Researcher: Which surface of the target does this minibinder cover?

Modeller: It covers an exposed strand and the neighbouring helical surface of an AsnC/Lrp ligand binding domain-containing transcription regulator from the Cyanobacteriota/Melainabacteria group. Every structure and outcome here is a prediction, not an experimental finding.

Researcher: The target sequence is: MPTSAYILIECVPGKSSELVNFIKEIAEVKTTHQVTGPYDIIIFVEAEDLRKIGENVLKKIQSTGFVSRTLTCVTVDRD

The 83-residue starting binder is: ETRFNRVLDSFERVLATLKKDDPELYRKTMDHLKNGVMEIDNGPPDEPVLLTLVRIDDDGNALYITFTFDPDGNFVRVVPSRN

This is the structural model for those sequences.
Amino acid sequence: MPTSAYILIECVPGKSSELVNFIKEIAEVKTTHQVTGPYDIIIFVEAEDLRKIGENVLKKIQSTGFVSRTLTCVTVDRD
Amino acid sequence: ETRFNRVLDSFERVLATLKKDDPELYRKTMDHLKNGVMEIDNGPPDEPVLLTLVRIDDDGNALYITFTFDPDGNFVRVVPSRN
């Protein structure tokens, strides 16, 4: 069963466009949007499981050094 | 290994402990996992990680269970509360 999540990303000042371009290359990332508000970027991701979201998405974006905070909102299928 | 995944490992261990030591909270937690949503707030390296389970009851009220992990991913506390 694949796992999907929305991830809200707070970016280090001045690096949002650079981070967006990096994120778009990540296979598990299905949509990417720069936004206004307390977070700078919202992404939708799909992976085999939640650990793969950690390894293949969060590890990669955090390795840029441009991320200050993430909020991962795991989606669930009630049926 | 990432802090995000260390937190997931710690959470699994907490569930095993709750099953033995606090079965009522375990059942409430499992119900939130089955019928609700999970949010993981992974802040700066020196701040704790919050794993929050949110369930909406039949009356539309949000019911929260929040697990706190230290900056290294070790379990600190759980707070079951209503909003």

How do they meet?

Modeller: The binder's first strand pairs with the target's, with backbone hydrogen bonds from M38, I40 and N42 to target V74, T72 and T70. Binder D41 and E47 form salt bridges with target R69. On the binder's first helix, F4 nestles against target L50, G54, L58 and T72, while N5, L8 and D9 engage target R51. This design is the reference until a mutant surpasses it.

Researcher: What does F4M/D41Y/E47P do?

Modeller: It is a far poorer predicted binder. Of the target residues around the phenylalanine, methionine reaches only G54. Y41 lies against target R69 and L71, but both salt bridges to R69 vanish. Lost packing and lost charge pairing may both contribute.

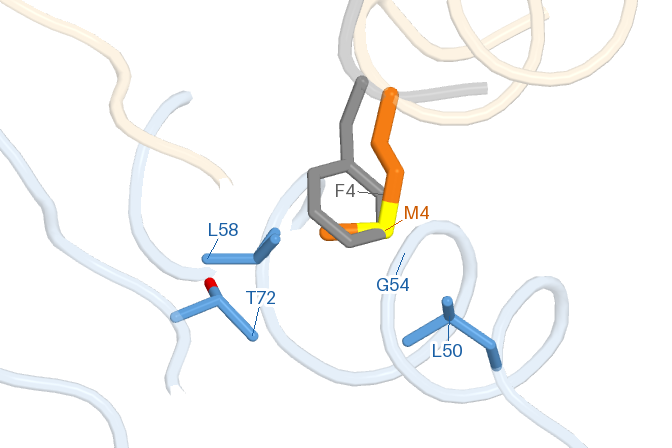
F4M beside target L50, G54, L58 and T72, with the old side chain gray, the new one orange and target residues blue. Dashes in these pictures mark polar contacts in a single prediction; the text follows the consensus of the predictions, so the two can differ.

Researcher: And F4Y/D41L/E47L?

Modeller: This mutant is predicted to diminish binding. Y4 hydrogen-bonds to the backbone of target L50 and still meets G54 and L58, but no longer T72. Neither leucine can replace an acid's salt bridge with target R69.

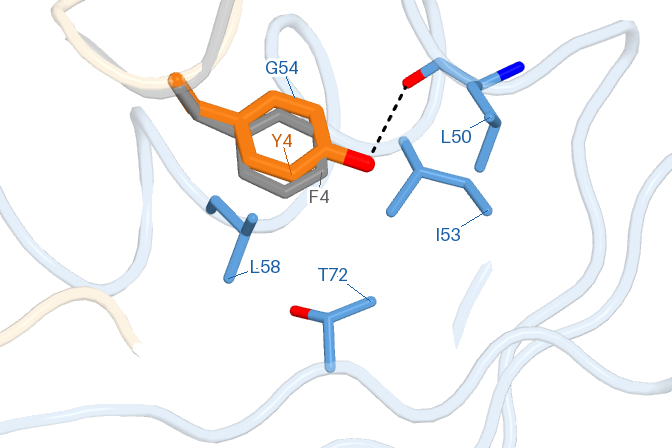
F4Y with target L50, I53, G54, L58 and T72.

Researcher: How does D41H/G43Q fare?

Modeller: It is a poorer predicted binder. H41 keeps contact with target L71, but R69 loses its bridges to both this position and binder E47, a plausible cause. In the binder's loop, Q43 finds no lasting partner.

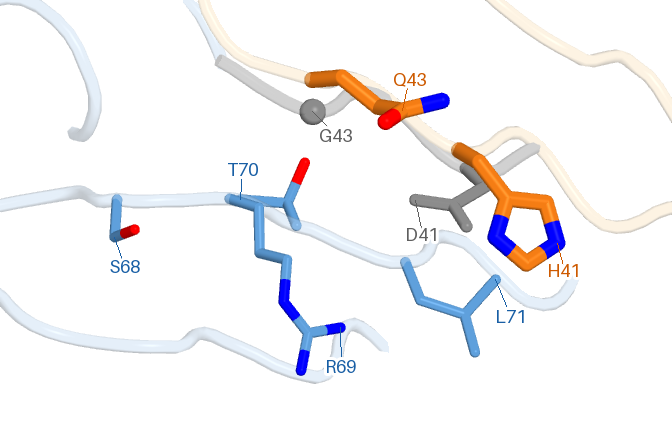
D41H/G43Q near target S68, R69, T70 and L71.

Researcher: What about T2R/D41E?

Modeller: The pair is predicted to diminish binding. Near the binder's start, T2 rests against target K59, and arginine puts another positive charge there, probably causing repulsion. E41 retains the bridge to target R69 but gives up packing against L71.

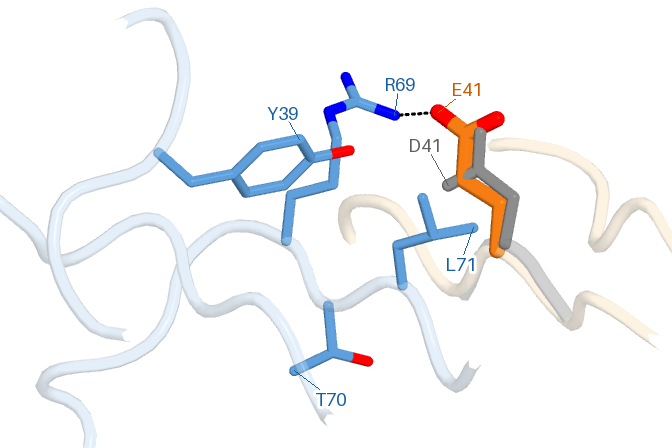
D41E with target Y39, R69, T70 and L71.

Researcher: What comes of M30E/H32G/E39L?

Modeller: This is a better predicted binder and becomes the reference. On the binder's strand, E39 only grazes the target, whereas leucine settles against target C73. That nonpolar contact may help, though the other edits, in the second helix and without stable target contacts, could also contribute.

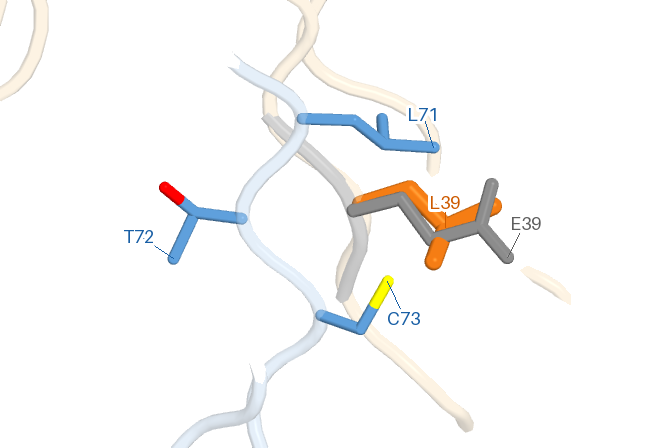
E39L beside target L71, T72 and C73.

Researcher: And M38L/N42D?

Modeller: These edits are predicted to boost binding, and both join the reference. The strand positions keep their backbone hydrogen bonds to target V74 and T70, and leucine leans on V74 as methionine does. The contacts leave the gain unexplained.

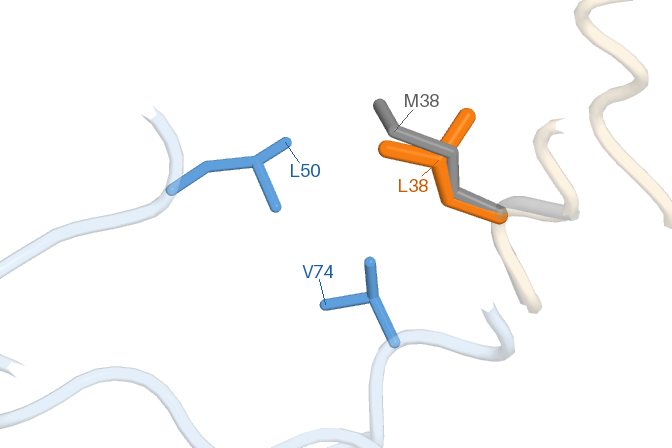
M38L with target L50 and V74.

Researcher: What happens with F4L/D9N/L38W?

Modeller: Binding is predicted to diminish sharply. L4 only skims the patch that phenylalanine covers, and N9 reduces the salt bridge with target R51 to a hydrogen bond. Binder N5 also switches from target R51 to E55. W38 adds contact with target L50, without rescuing the combination.

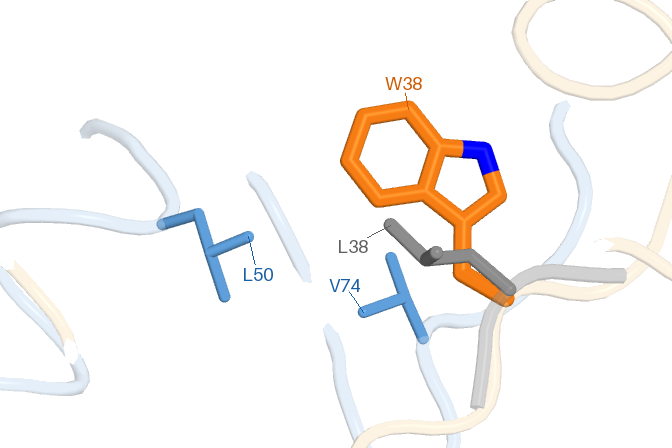
L38W with target L50 and V74.

Researcher: How about L39Y/D41Y/D42T?

Modeller: That makes a much poorer predicted binder. Y39 reaches target L71 as well as C73, and T42 preserves the backbone pairing. Y41, however, leaves L71 and touches target R69 without balancing its charge, which may be the main cost.

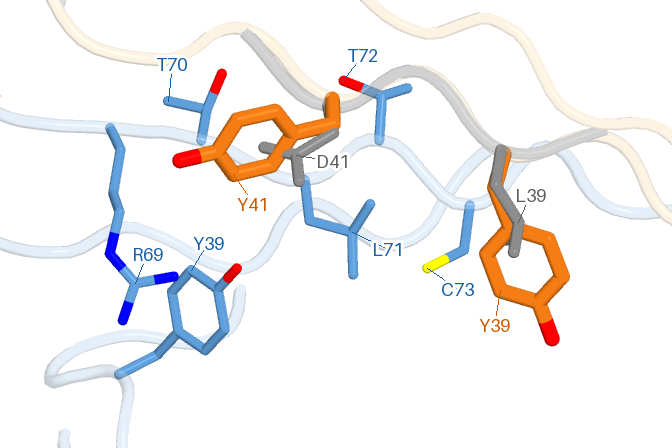
L39Y/D41Y along target R69 to C73.

Researcher: And T2D/D41V/D42F?

Modeller: It is predicted to diminish binding greatly. D2 loses touch with target K59 despite their opposite charges, and V41 cannot form a salt bridge with target R69. F42 keeps its backbone bond, but binder F4 loses target T72 and binder N5 loses its bond to target R51, suggesting a disturbed helix.

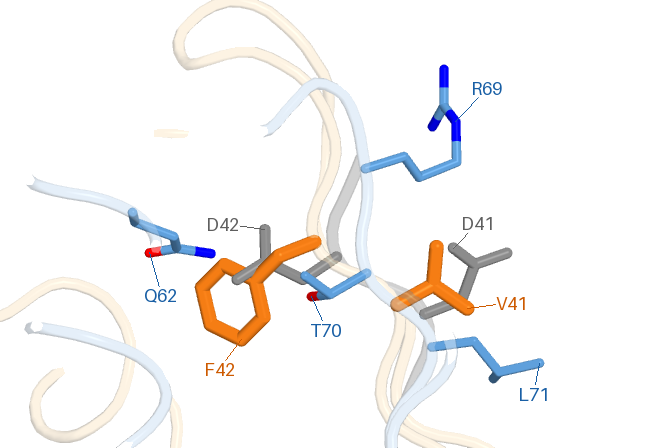
D41V/D42F near target Q62, R69, T70 and L71.

Researcher: What does L8V/L38I/L39E give?

Modeller: It gives a poorer predicted binder. V8 still meets target L50 and R51, and I38 still meets target V74. Restoring glutamate at 39 removes the packing against target C73, consistent with leucine suiting that spot, although this edit is not isolated.

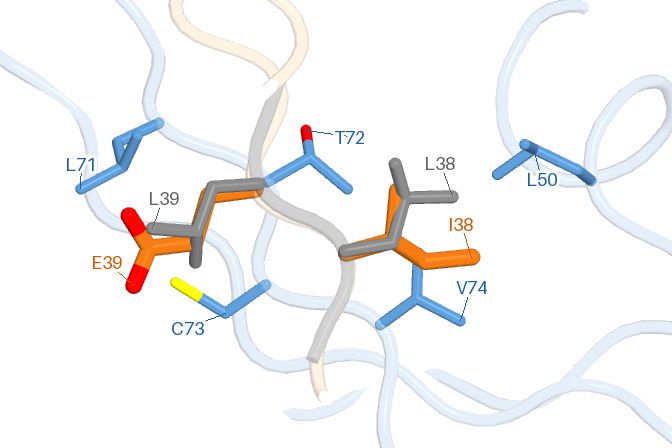
L38I/L39E with target L50, L71, T72, C73 and V74.

Researcher: What about E1Q/V14A/G73A?

Modeller: The mutant is a better predicted binder and takes over as the reference. These binder positions, at the N-terminus, in the first helix and in a loop, make no stable target contact before or after, so the interface offers no explanation.

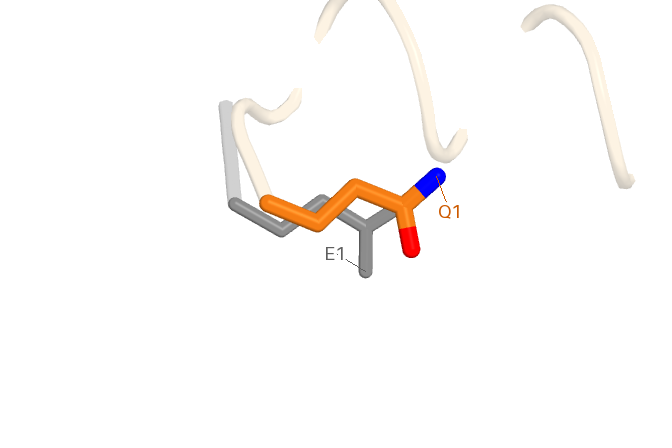
E1Q, with no target residue near enough to draw.

Researcher: How does L39K/D41V compare?

Modeller: It is a far poorer predicted binder. K39 trades target C73 for L71, and V41 touches target R69 without a salt bridge. Adding a positive charge while removing a negative one probably suits this arginine-bearing strand badly.

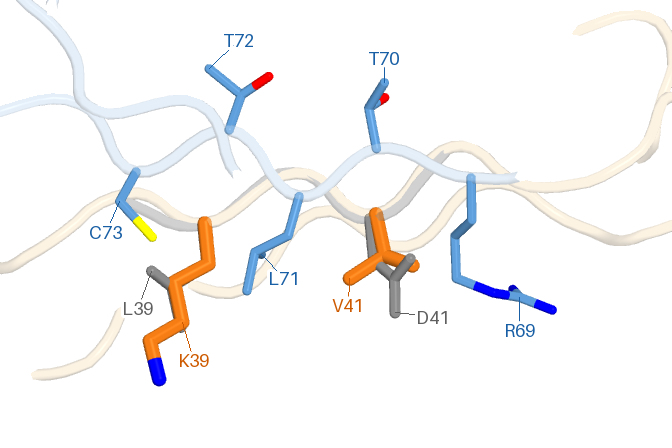
L39K/D41V along target R69 to C73.

Researcher: And F4I/L8F/L39I?

Modeller: Together they are predicted to diminish binding severely. The binder cannot be placed reliably, so its new contacts are unknown. Removing the ring at 4 while adding one at 8 might spoil the helix's fit around target L50, but that is conjecture.

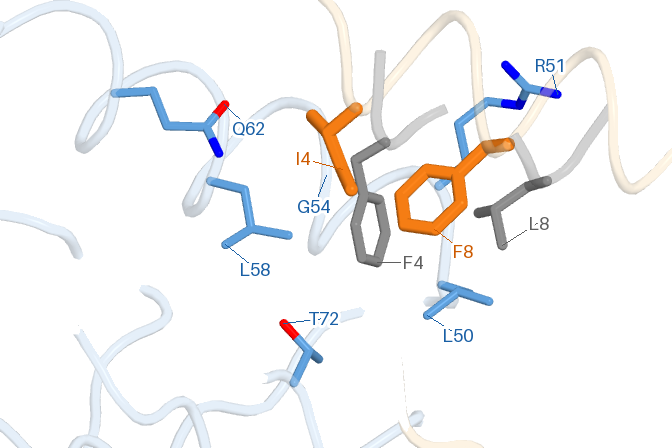
F4I/L8F with target L50, R51, G54, L58, Q62 and T72.

Researcher: What comes of G36A/P44A?

Modeller: The result is a poorer predicted binder. Both loop positions only brush the target, 36 at V76 and 44 around S68, so contacts explain little. Glycine's flexibility and proline's rigidity may help shape the loops flanking the binder's strand.

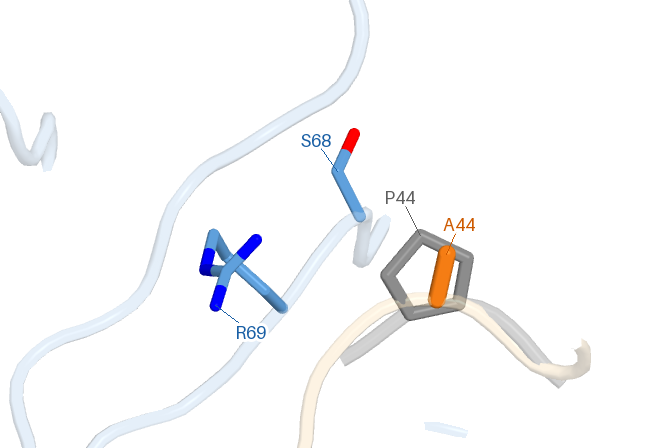
P44A near target S68 and R69.

Researcher: What does N5E/G43A do?

Modeller: It is predicted to diminish binding markedly. Binder N5 hydrogen-bonds to the backbone of target R51 and touches G54. Glutamate loses both contacts and sits against target E55, where like charges probably repel. Binder F4 also loses target T72, while position 43 remains peripheral.

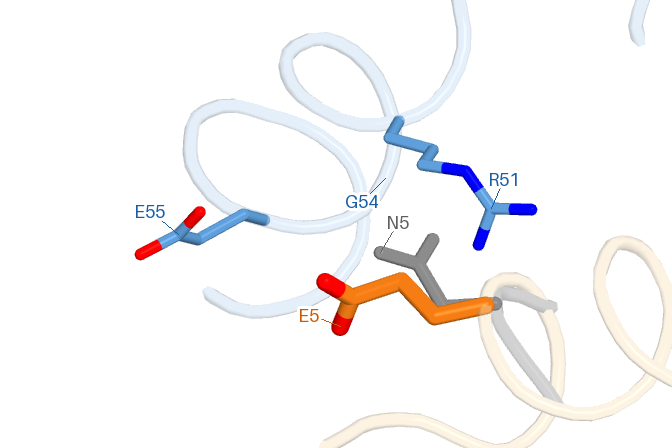
N5E beside target R51, G54 and E55.

Researcher: And L38T/L39M/I40W?

Modeller: This is a much poorer predicted binder. The strand's backbone bonds persist, and T38 and M39 still meet target V74 and C73. W40 now presses against target L50 and T72 while binder F4 loses T72, so the bulky indole may crowd the phenylalanine.

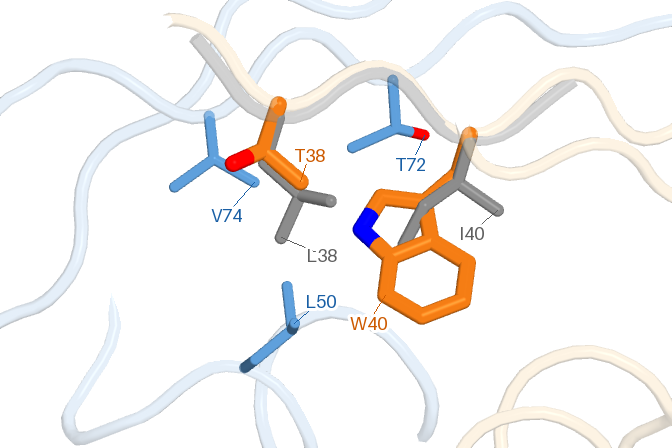
L38T/I40W with target L50, T72 and V74.

Researcher: Which design is best overall?

Modeller: The one carrying E1Q/V14A/M30E/H32G/M38L/E39L/N42D/G73A. It is a far better predicted binder than the start, with a confidently modelled interface. Its sequence is: QTRFNRVLDSFERALATLKKDDPELYRKTEDGLKNGVLLIDDGPPDEPVLLTLVRIDDDGNALYITFTFDPDANFVRVVPSRN

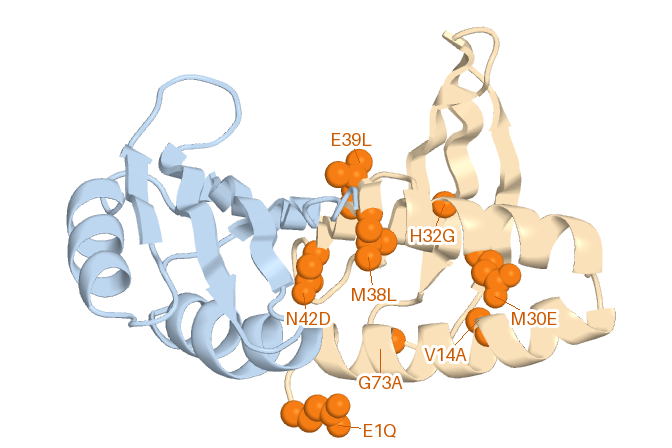
The final complex, with the target pale blue, the binder pale orange and side chains that differ from the start as orange spheres.

Researcher: What does this target want from a binder?

Modeller: The predictions favor a strand paired with target T70, T72 and V74, beside a closely fitting helix. Since the edits come in groups, individual preferences are inferred. On the binder's strand, they point to leucines at 38 and 39 against target V74 and C73, isoleucine at 40, and aspartates at 41 and 42, with D41 joining binder E47 to pair with target R69.

On the binder's helix, they favor phenylalanine at 4 for the nonpolar patch, neutral asparagine at 5, leucine at 8, and acids at 9 and 12, both of which bridge to target R51 in the final design. They disfavor replacing F4 or D41, putting a bulky ring at 40, and placing like charges beside target E55 or K59.